The target is a toxin from Pseudomonadota, of which the sequence shown may be a single domain. The site of interest is made up largely of loops, together with strand residues and a small part of a helix. The binder is a nanobody of 116 residues, examined here as a ranked series of variants.

Target sequence: MPRFEFTAKAVEDLREIGRYTKQAWGIAQARRYREELELALRKLSLSPRVGLERDEIAPEVRSFTVASHIAFYLPRKDGITVLRLLHPNMDVERAFDLRTEKSQERA

Starting nanobody: EVQLVESGGGLVQPGRSLTLSCAASGFTIDNYMMGWYRQAPGKQRELVAAIFDDSTNYADSVKGRFTISRDNAKNSIYLQMNSLRPEDTALYYCAAFDVTAVVLYWGQGTQVTVSS

Structure prediction before any mutation:
């Protein structure tokens, strides 16, 4: 069976999602969203190379929309490793610490 | 402290070869996804080659010409660049990706210039 694993950072993201959805919409809604998210991740693990290549983040990293979040993950032989689960409005550069400098701003 | 130090860049004529080296300190490379990126003037940084365990991956533009390798005993990676072309001119960076911490580390870069 295809598998999906979480890094420690992705576990933290999942906790934050749970906390936010619970605060915004209550426990029942938060639980339903968690189930939707896990189902989407399981489907992604069946076809791990469908995501958009994100080589600018790190080698072989891909992203794919899962429920109302974006999963950043590595394809594995038997599924995926989920690196982060980010809200679409989050700054990817900050979340992955990709900002080395504002080189285009200075050019 | 994690450090990556590239070397081996220079000015070469088209069709010639260069070998880049990257020495890592502060961690052991055998558990990291290691790679080479490059950035030409006015262009975005792009992945050139990556190595993790026994698997390698290459950009289409360098496939068949460049070879990434790893020496765990020297805690180093290498990029053998053959049949160099002017479009390979760029600042080349060594990179190390800590999958567990979800952190990418960079070196300072080494310049490769391919010109007649």
């Amino acid at each position: 069976m295809p598998r999906f694993e979480f890094t420690a950072k992705a576990v933290e993201d999942l906790r934050e999602i749970g906390r936010y959805t619970k605060q915004a919409w209550g426990i029942a809604q938060a639980r339903r969203y968690r189930e939707e998210l896990e189902l989407a991740l399981r489907k992604l693990s069946l076809s791990p190379r469908v995501g958009l290549e994100r080589d600018e983040i790190a080698p072989e990293v891909r992203s794919f929309t899962v429920a109302s979040h974006i999963a950043f993950y590595l394809p594995r032989k038997d599924g995926i490793t989920v690196l982060r689960l980010l809200h679409p409005n989050m700054d990817v550069e900050r979340a992955f610490d990709l900002r080395t400098e504002k080189s285009q701003e200075r050019a | 402290e994690v450090q990556l130090v590239e070397s081996g860049g220079g000015l070469v004529q088209p069709g010639r070869s260069l070998t880049l080296s990257c020495a890592a300190s502060g961690f052991t490379i055998d558990n990291y996804m290691m790679g080479w990126y490059r950035q030409a003037p006015g262009k975005q940084r792009e992945l050139v080659a990556a190595i993790f365990d026994d698997s390698t991956n290459y950009a289409d533009s360098v496939k068949g010409r460049f070879t990434i390798s790893r020496d765990n005993a020297k805690n180093s990676i290498y990029l053998q660049m053959n049949s160099l072309r002017p479009e390979d001119t760029a600042l080349y960076y060594c990179a190390a990706f800590d999958v567990t911490a979800v952190v990418l580390y960079w070196g300072q870069g080494t310049q490769v210039t391919v010109s007649s």

Residues are numbered sequentially along each chain, without an antibody numbering scheme. All structures and binding effects are computed, and none is measured.

In the starting model, binder residues Met33, Tyr37, Leu47 and Ala50 gather around the target's loop residue Pro59, while CDR3 meets the target through Phe97, Val99, Val102 and Leu104. Each trial mutates the binder and is compared with the baseline, the best design up to that point.

The first trial, V102W, enlarges a CDR3 valine that rests against target Thr7, Lys9, Leu83, Arg84 and Phe96. As modeled, the mutation appears to impair binding severely. No reliable bound arrangement emerges, which suggests that the indole is too large for so enclosed a position.

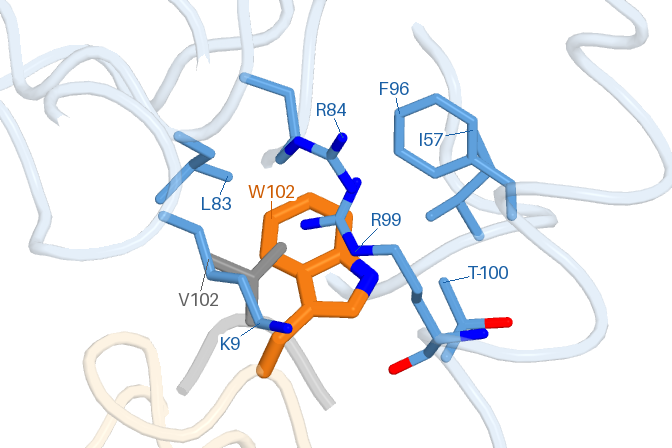
V102W, with the old side chain in gray, the new one in orange, and target residues including Lys9, Leu83, Arg84 and Phe96 in blue. These views use one predicted model apiece and draw its polar contacts as dashes; a bond that most other predictions lack is treated as absent in the text.

F97R replaces the CDR3 ring that lies against target Ala58 and Leu83. Following this mutation, predicted binding is greatly reduced. The nanobody cannot be placed with confidence, plausibly because burying a charge between nonpolar side chains is costly.

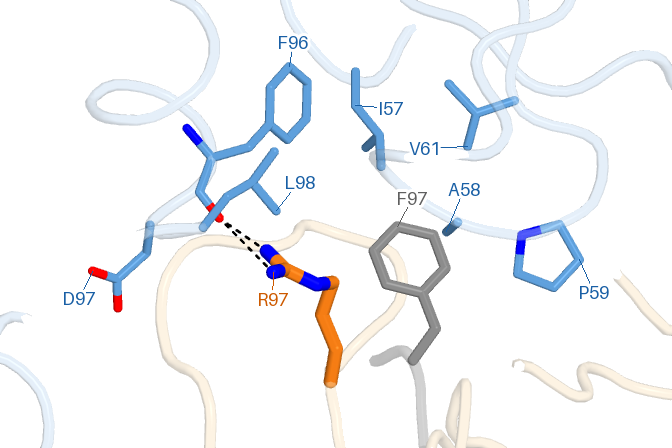
F97R beside target Ala58, Pro59, Val61 and Phe96.

F97Y/L104I adds a hydroxyl to the same ring and moves the branch point of binder Leu104, which also touches target Ala58. The pair probably leaves the nanobody binding much less tightly, according to the prediction. The complex is too uncertain to show new contacts, and the effect cannot be assigned to either mutation.

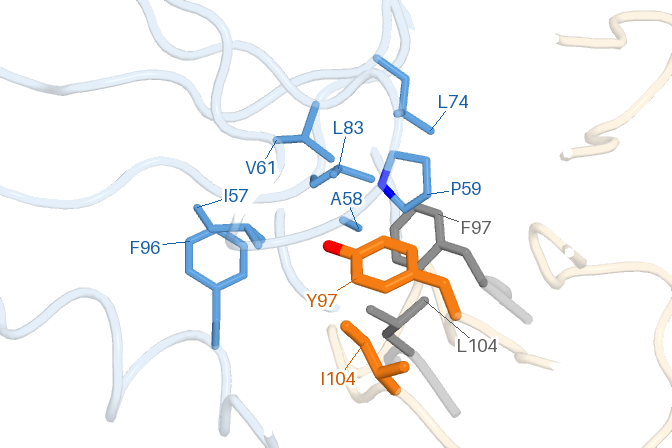
F97Y/L104I with target Ala58, Pro59, Leu74 and Leu83.

A50W/A101Y puts aromatic rings on two binder alanines: Ala50 in CDR2, which sits against target Pro59, and Ala101 in CDR3, which grazes target Lys9. Modeled together, they appear to impair binding. There is no dependable structure to interpret, though crowding against the Pro59 loop is one possible cause.

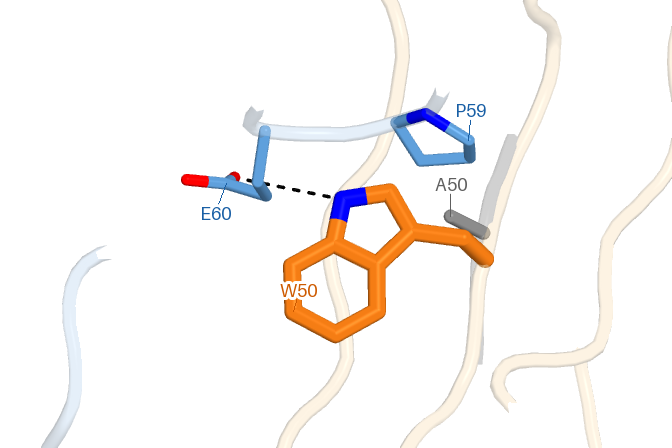
A50W next to target Pro59 and Glu60.

D53G removes a CDR2 side chain that has no lasting contact with the target. After the mutation, predicted binding is essentially unaltered. Glycine makes no regular contact either, so the position seems to contribute little to the interface, and the mutation is not kept.

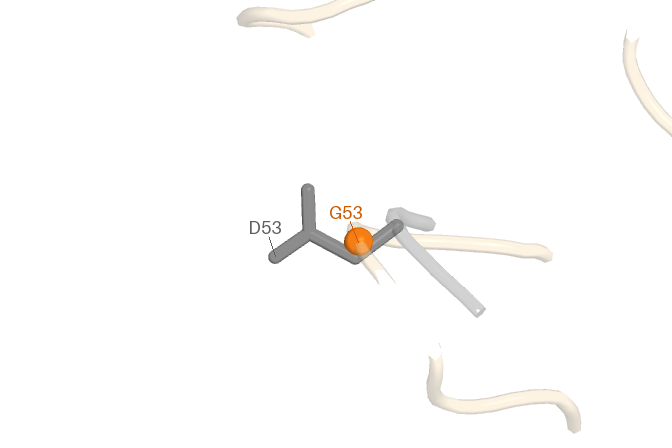
D53G, with no target residue near enough to be drawn.

A101P/V102L stiffens the CDR3 backbone near target Lys9 and lengthens the valine that meets target Leu83, Phe96 and their neighbors. The resulting nanobody is expected to bind far less tightly, and its placement is unresolved. Proline may distort the loop, or leucine may overfill the valine's space. The starting design remains the baseline.

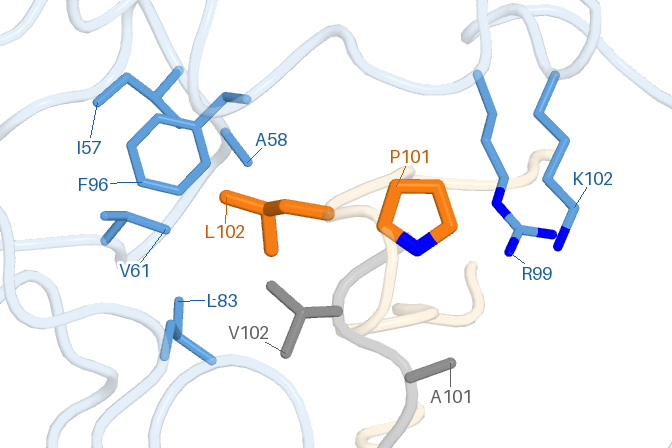
A101P/V102L with target Ile57, Val61, Leu83 and Phe96.

F52R/A101E introduces two charges, one at a CDR2 phenylalanine without stable target contacts and one at the alanine that brushes target Lys9. In the model, the pair appears to enhance binding, and it becomes the baseline. Binder Arg52 forms a salt bridge with target Glu60 and a hydrogen bond to the backbone of target Pro75, while the backbone of binder Glu101 hydrogen-bonds to Lys9. Any of these could help, and this trial alone cannot separate them.

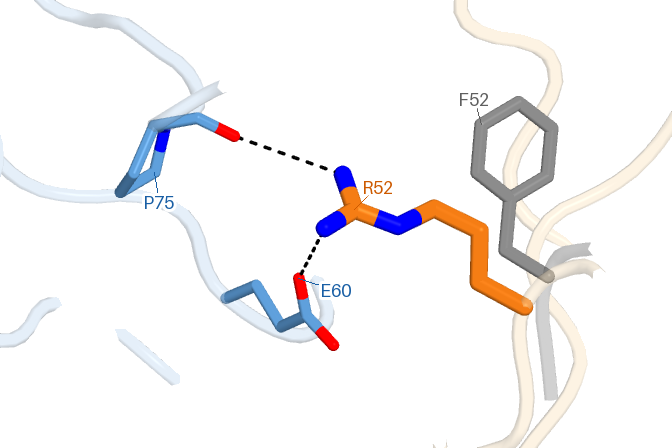
F52R with target Glu60 and Pro75.

R52H shortens the side chain that reaches both target Glu60 and Pro75. Following the exchange, predicted binding is reduced. Histidine hydrogen-bonds to Glu60 but makes neither the salt bridge nor the bond to Pro75, presumably because it has less reach and is mostly uncharged.

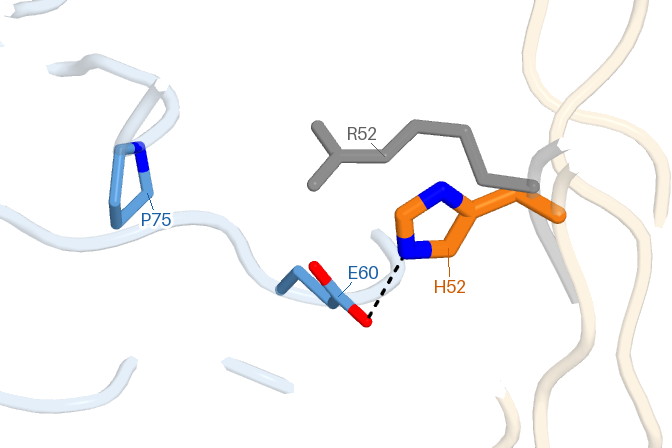
R52H with target Glu60 and Pro75.

E101A restores alanine at the CDR3 position whose backbone bonds to target Lys9. The prediction is that this probably leaves the nanobody binding more tightly. The hydrogen bond persists, so it does not need the glutamate side chain, although the contacts do not explain why alanine is preferred. This new baseline differs from the start only by F52R, which isolates the arginine as a favorable change.

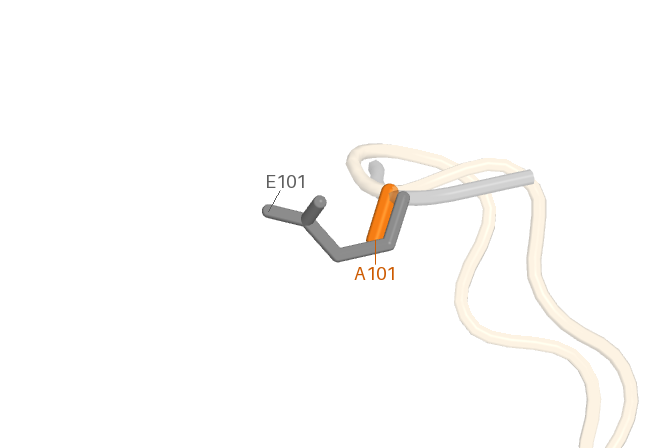
E101A, with no target residue close enough to appear.

L104G deletes the CDR3 side chain that leans on target Ala58. What is modeled here appears to impair binding greatly. Glycine has no sustained contact with the target and the nanobody shifts position, suggesting that leucine both covers Ala58 and steadies the loop.

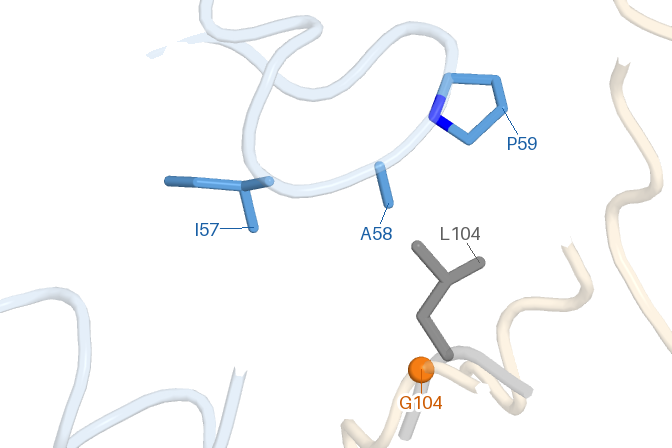
L104G opposite target Ile57, Ala58 and Pro59.

V99M lengthens the CDR3 residue that meets Leu74 on a target strand. With this mutation, computed binding is reduced. Methionine still touches Leu74, but the nanobody moves and binder Val102 loses its contact with target Thr7. The longer side chain may fit only at the expense of packing elsewhere.

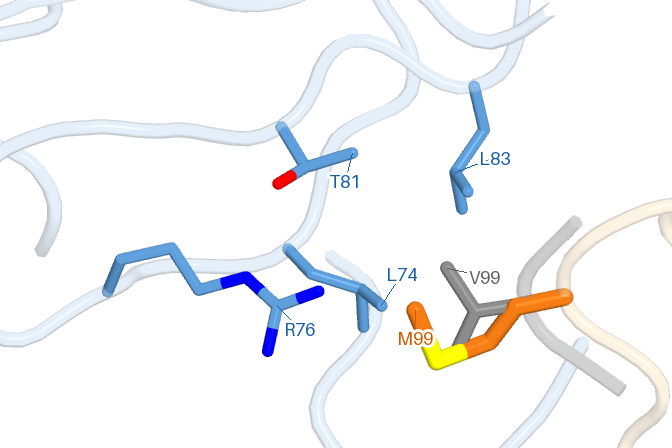
V99M near target Leu74, Arg76, Thr81 and Leu83.

R52Y replaces the arginine that bonds to target Glu60 and Pro75 but also lies near the like charge of target Arg76. It probably leaves the modeled nanobody binding less tightly. Tyrosine only skims Arg76, so any relief from repulsion seems too small to repay the lost polar interactions.

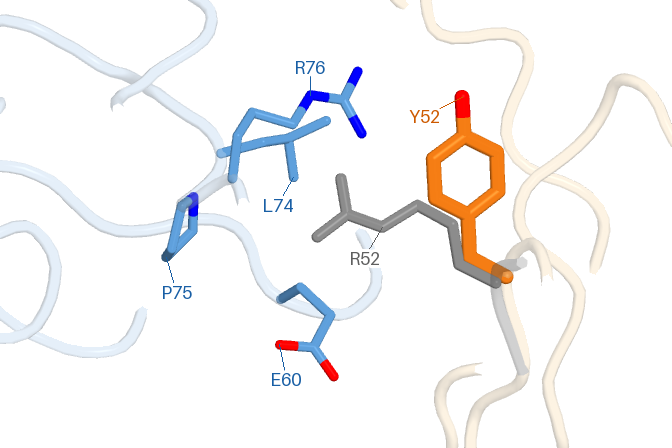
R52Y among target Glu60, Leu74, Pro75 and Arg76.

V99Y puts an aromatic ring where valine contacts target Leu74. In the computed complex, it appears to impair binding. Tyrosine retains that contact, while binder Phe97 gains one with target Pro59 and binder Leu104 one with target Leu98. These additions do not explain the decline, though the methionine result also points to a preference for a compact residue.

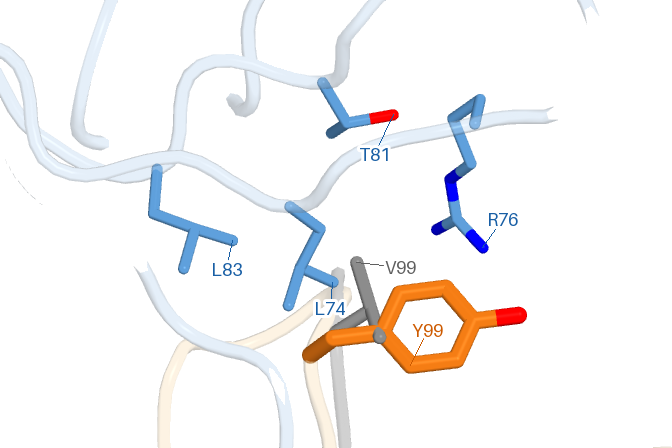
V99Y near target Leu74, Arg76, Thr81 and Leu83.

F97L removes the ring that, in the current baseline, sits against target Ala58, Val61 and Leu83. Following the mutation, predicted binding falls sharply. Leucine touches target Ala58, Leu74 and Phe96, and binder Asn57 and Leu104 pick up contacts with target Glu60 and Leu98, respectively. However, binder Met33 parts from Leu74, binder Ala50 parts from target Pro59, and the Arg52 salt bridge is lost. The ring apparently helps seat the wider interface.

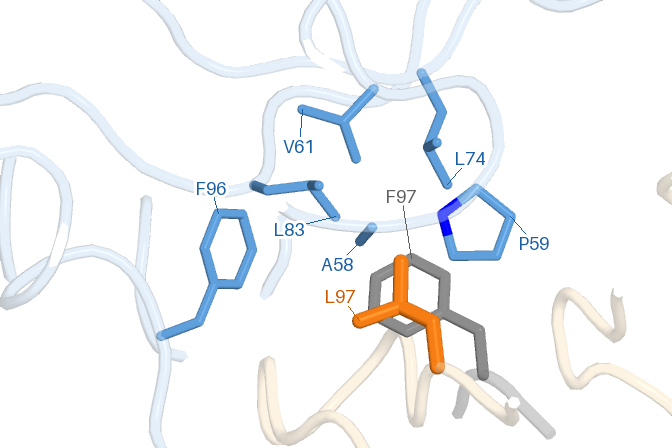
F97L with target Ala58, Val61, Leu74, Leu83 and Phe96.

M33V shortens a CDR1 residue lying against target Pro59, Glu60 and Leu74. The mutation is predicted to leave the nanobody binding much more tightly, and it joins F52R in the baseline. Valine keeps the Pro59 and Leu74 contacts, binder Phe97 now reaches Pro59, and binder Ala50 trades Pro59 for Glu60. A compact, less flexible side chain may let this target loop settle more snugly against the nanobody.

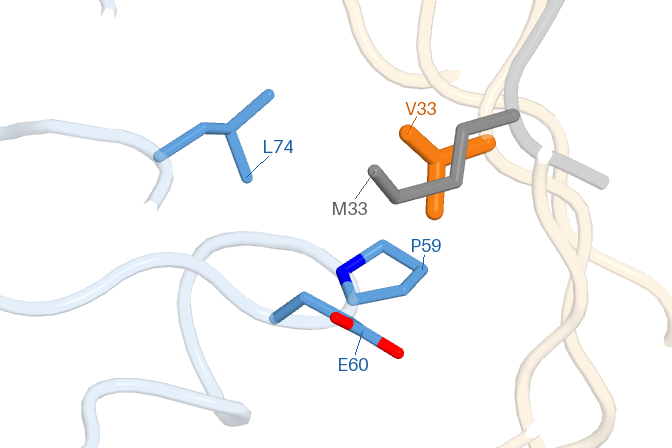
M33V with target Pro59, Glu60 and Leu74.

R52Y/F97L changes both the arginine bonded to target Glu60 and Pro75 and the ring contacting target Ala58, Pro59, Val61 and Leu83. Modeled on the new baseline, the pair appears to impair binding severely. Tyrosine makes only glancing contacts, leucine exchanges Val61 and Leu83 for target Leu74, and binder Ala101 loses its hydrogen bond to target Lys9. Each mutation is unfavorable alone on the previous baseline, so both probably contribute.

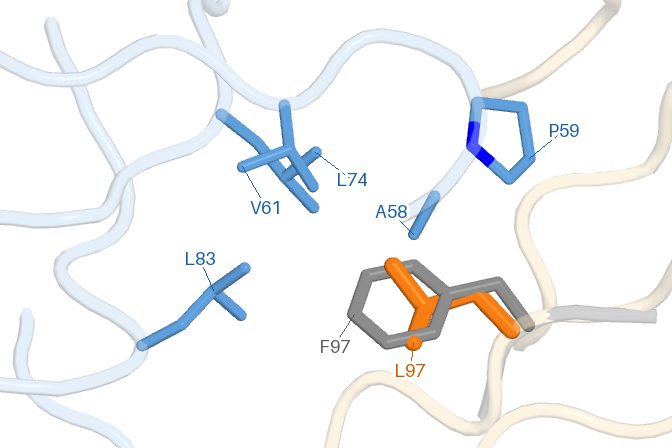
F97L, from the R52Y/F97L pair, with target Ala58, Pro59, Val61, Leu74 and Leu83.

A50Q extends the small CDR2 side chain that now touches target Glu60. After this mutation, predicted binding is much reduced. Glutamine contacts target Pro59 and Glu60 and hydrogen-bonds to the Glu60 backbone, so the contacts alone do not account for the loss. Fitting a larger polar group into this space may cost more than the bond returns.

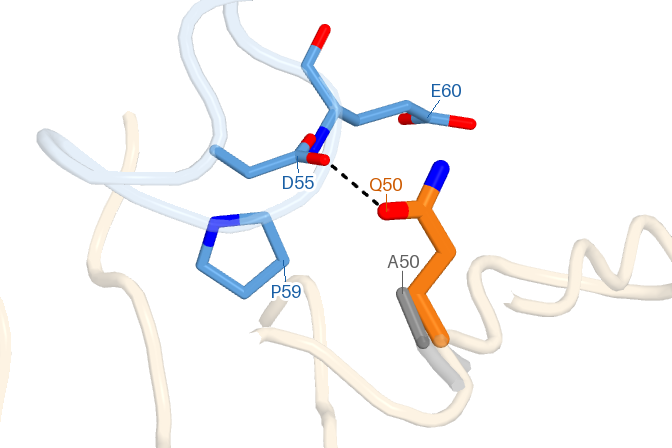
A50Q beside target Asp55, Pro59 and Glu60.

I29L/F97L alters a CDR1 residue with no consistent target contact, along with the ring that meets target Ala58, Pro59, Val61 and Leu83. By the prediction, the pair probably leaves the nanobody binding less tightly. Binder Leu29 stays out of the interface, and Leu97 again touches Ala58, Pro59 and target Leu74. A new hydrogen bond from binder Asn57 to target Glu60 seems insufficient to offset the lost packing against Val61 and Leu83.

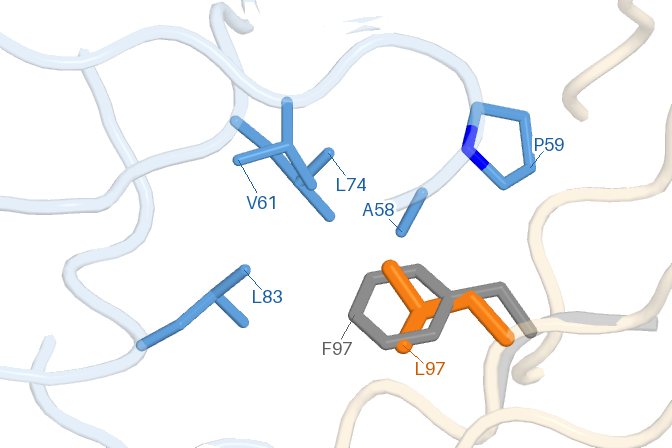
F97L, from the I29L/F97L pair, with target Ala58, Pro59, Val61, Leu74 and Leu83.

The best design in the series carries M33V/F52R and is predicted to bind far better than the starting nanobody, with a confidently modeled interface.

Final nanobody: EVQLVESGGGLVQPGRSLTLSCAASGFTIDNYVMGWYRQAPGKQRELVAAIRDDSTNYADSVKGRFTISRDNAKNSIYLQMNSLRPEDTALYYCAAFDVTAVVLYWGQGTQVTVSS

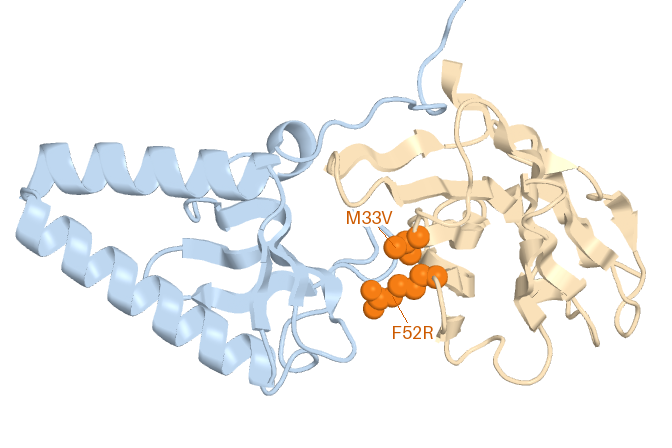
The final complex, with the target in pale blue, the binder in pale orange and the M33V/F52R side chains as orange spheres.

For this target, the predictions favor closely fitted nonpolar packing around Ala58, Pro59, Leu74 and Leu83, together with a charged partner for Glu60. On the binder, that means a compact valine at position 33, a phenylalanine ring at 97, valines at 99 and 102, and leucine at 104. Arginine is the best residue tried at 52, probably because it can pair with target Glu60 while reaching the backbone of target Pro75. Alanine suits position 50 and suffices at 101, where the backbone supplies the hydrogen bond to target Lys9. Framework residues Tyr37 and Leu47 also engage the target at Asp55 and Pro59, although no trial tests them.

The predictions disfavor added bulk at binder positions 50, 99 and 102, a charged or smaller side chain at 97, loss of the arginine at 52, and removal of the side chain at 104. Extra contacts do not reliably improve a design at this site, where the fit of each side chain appears to matter more.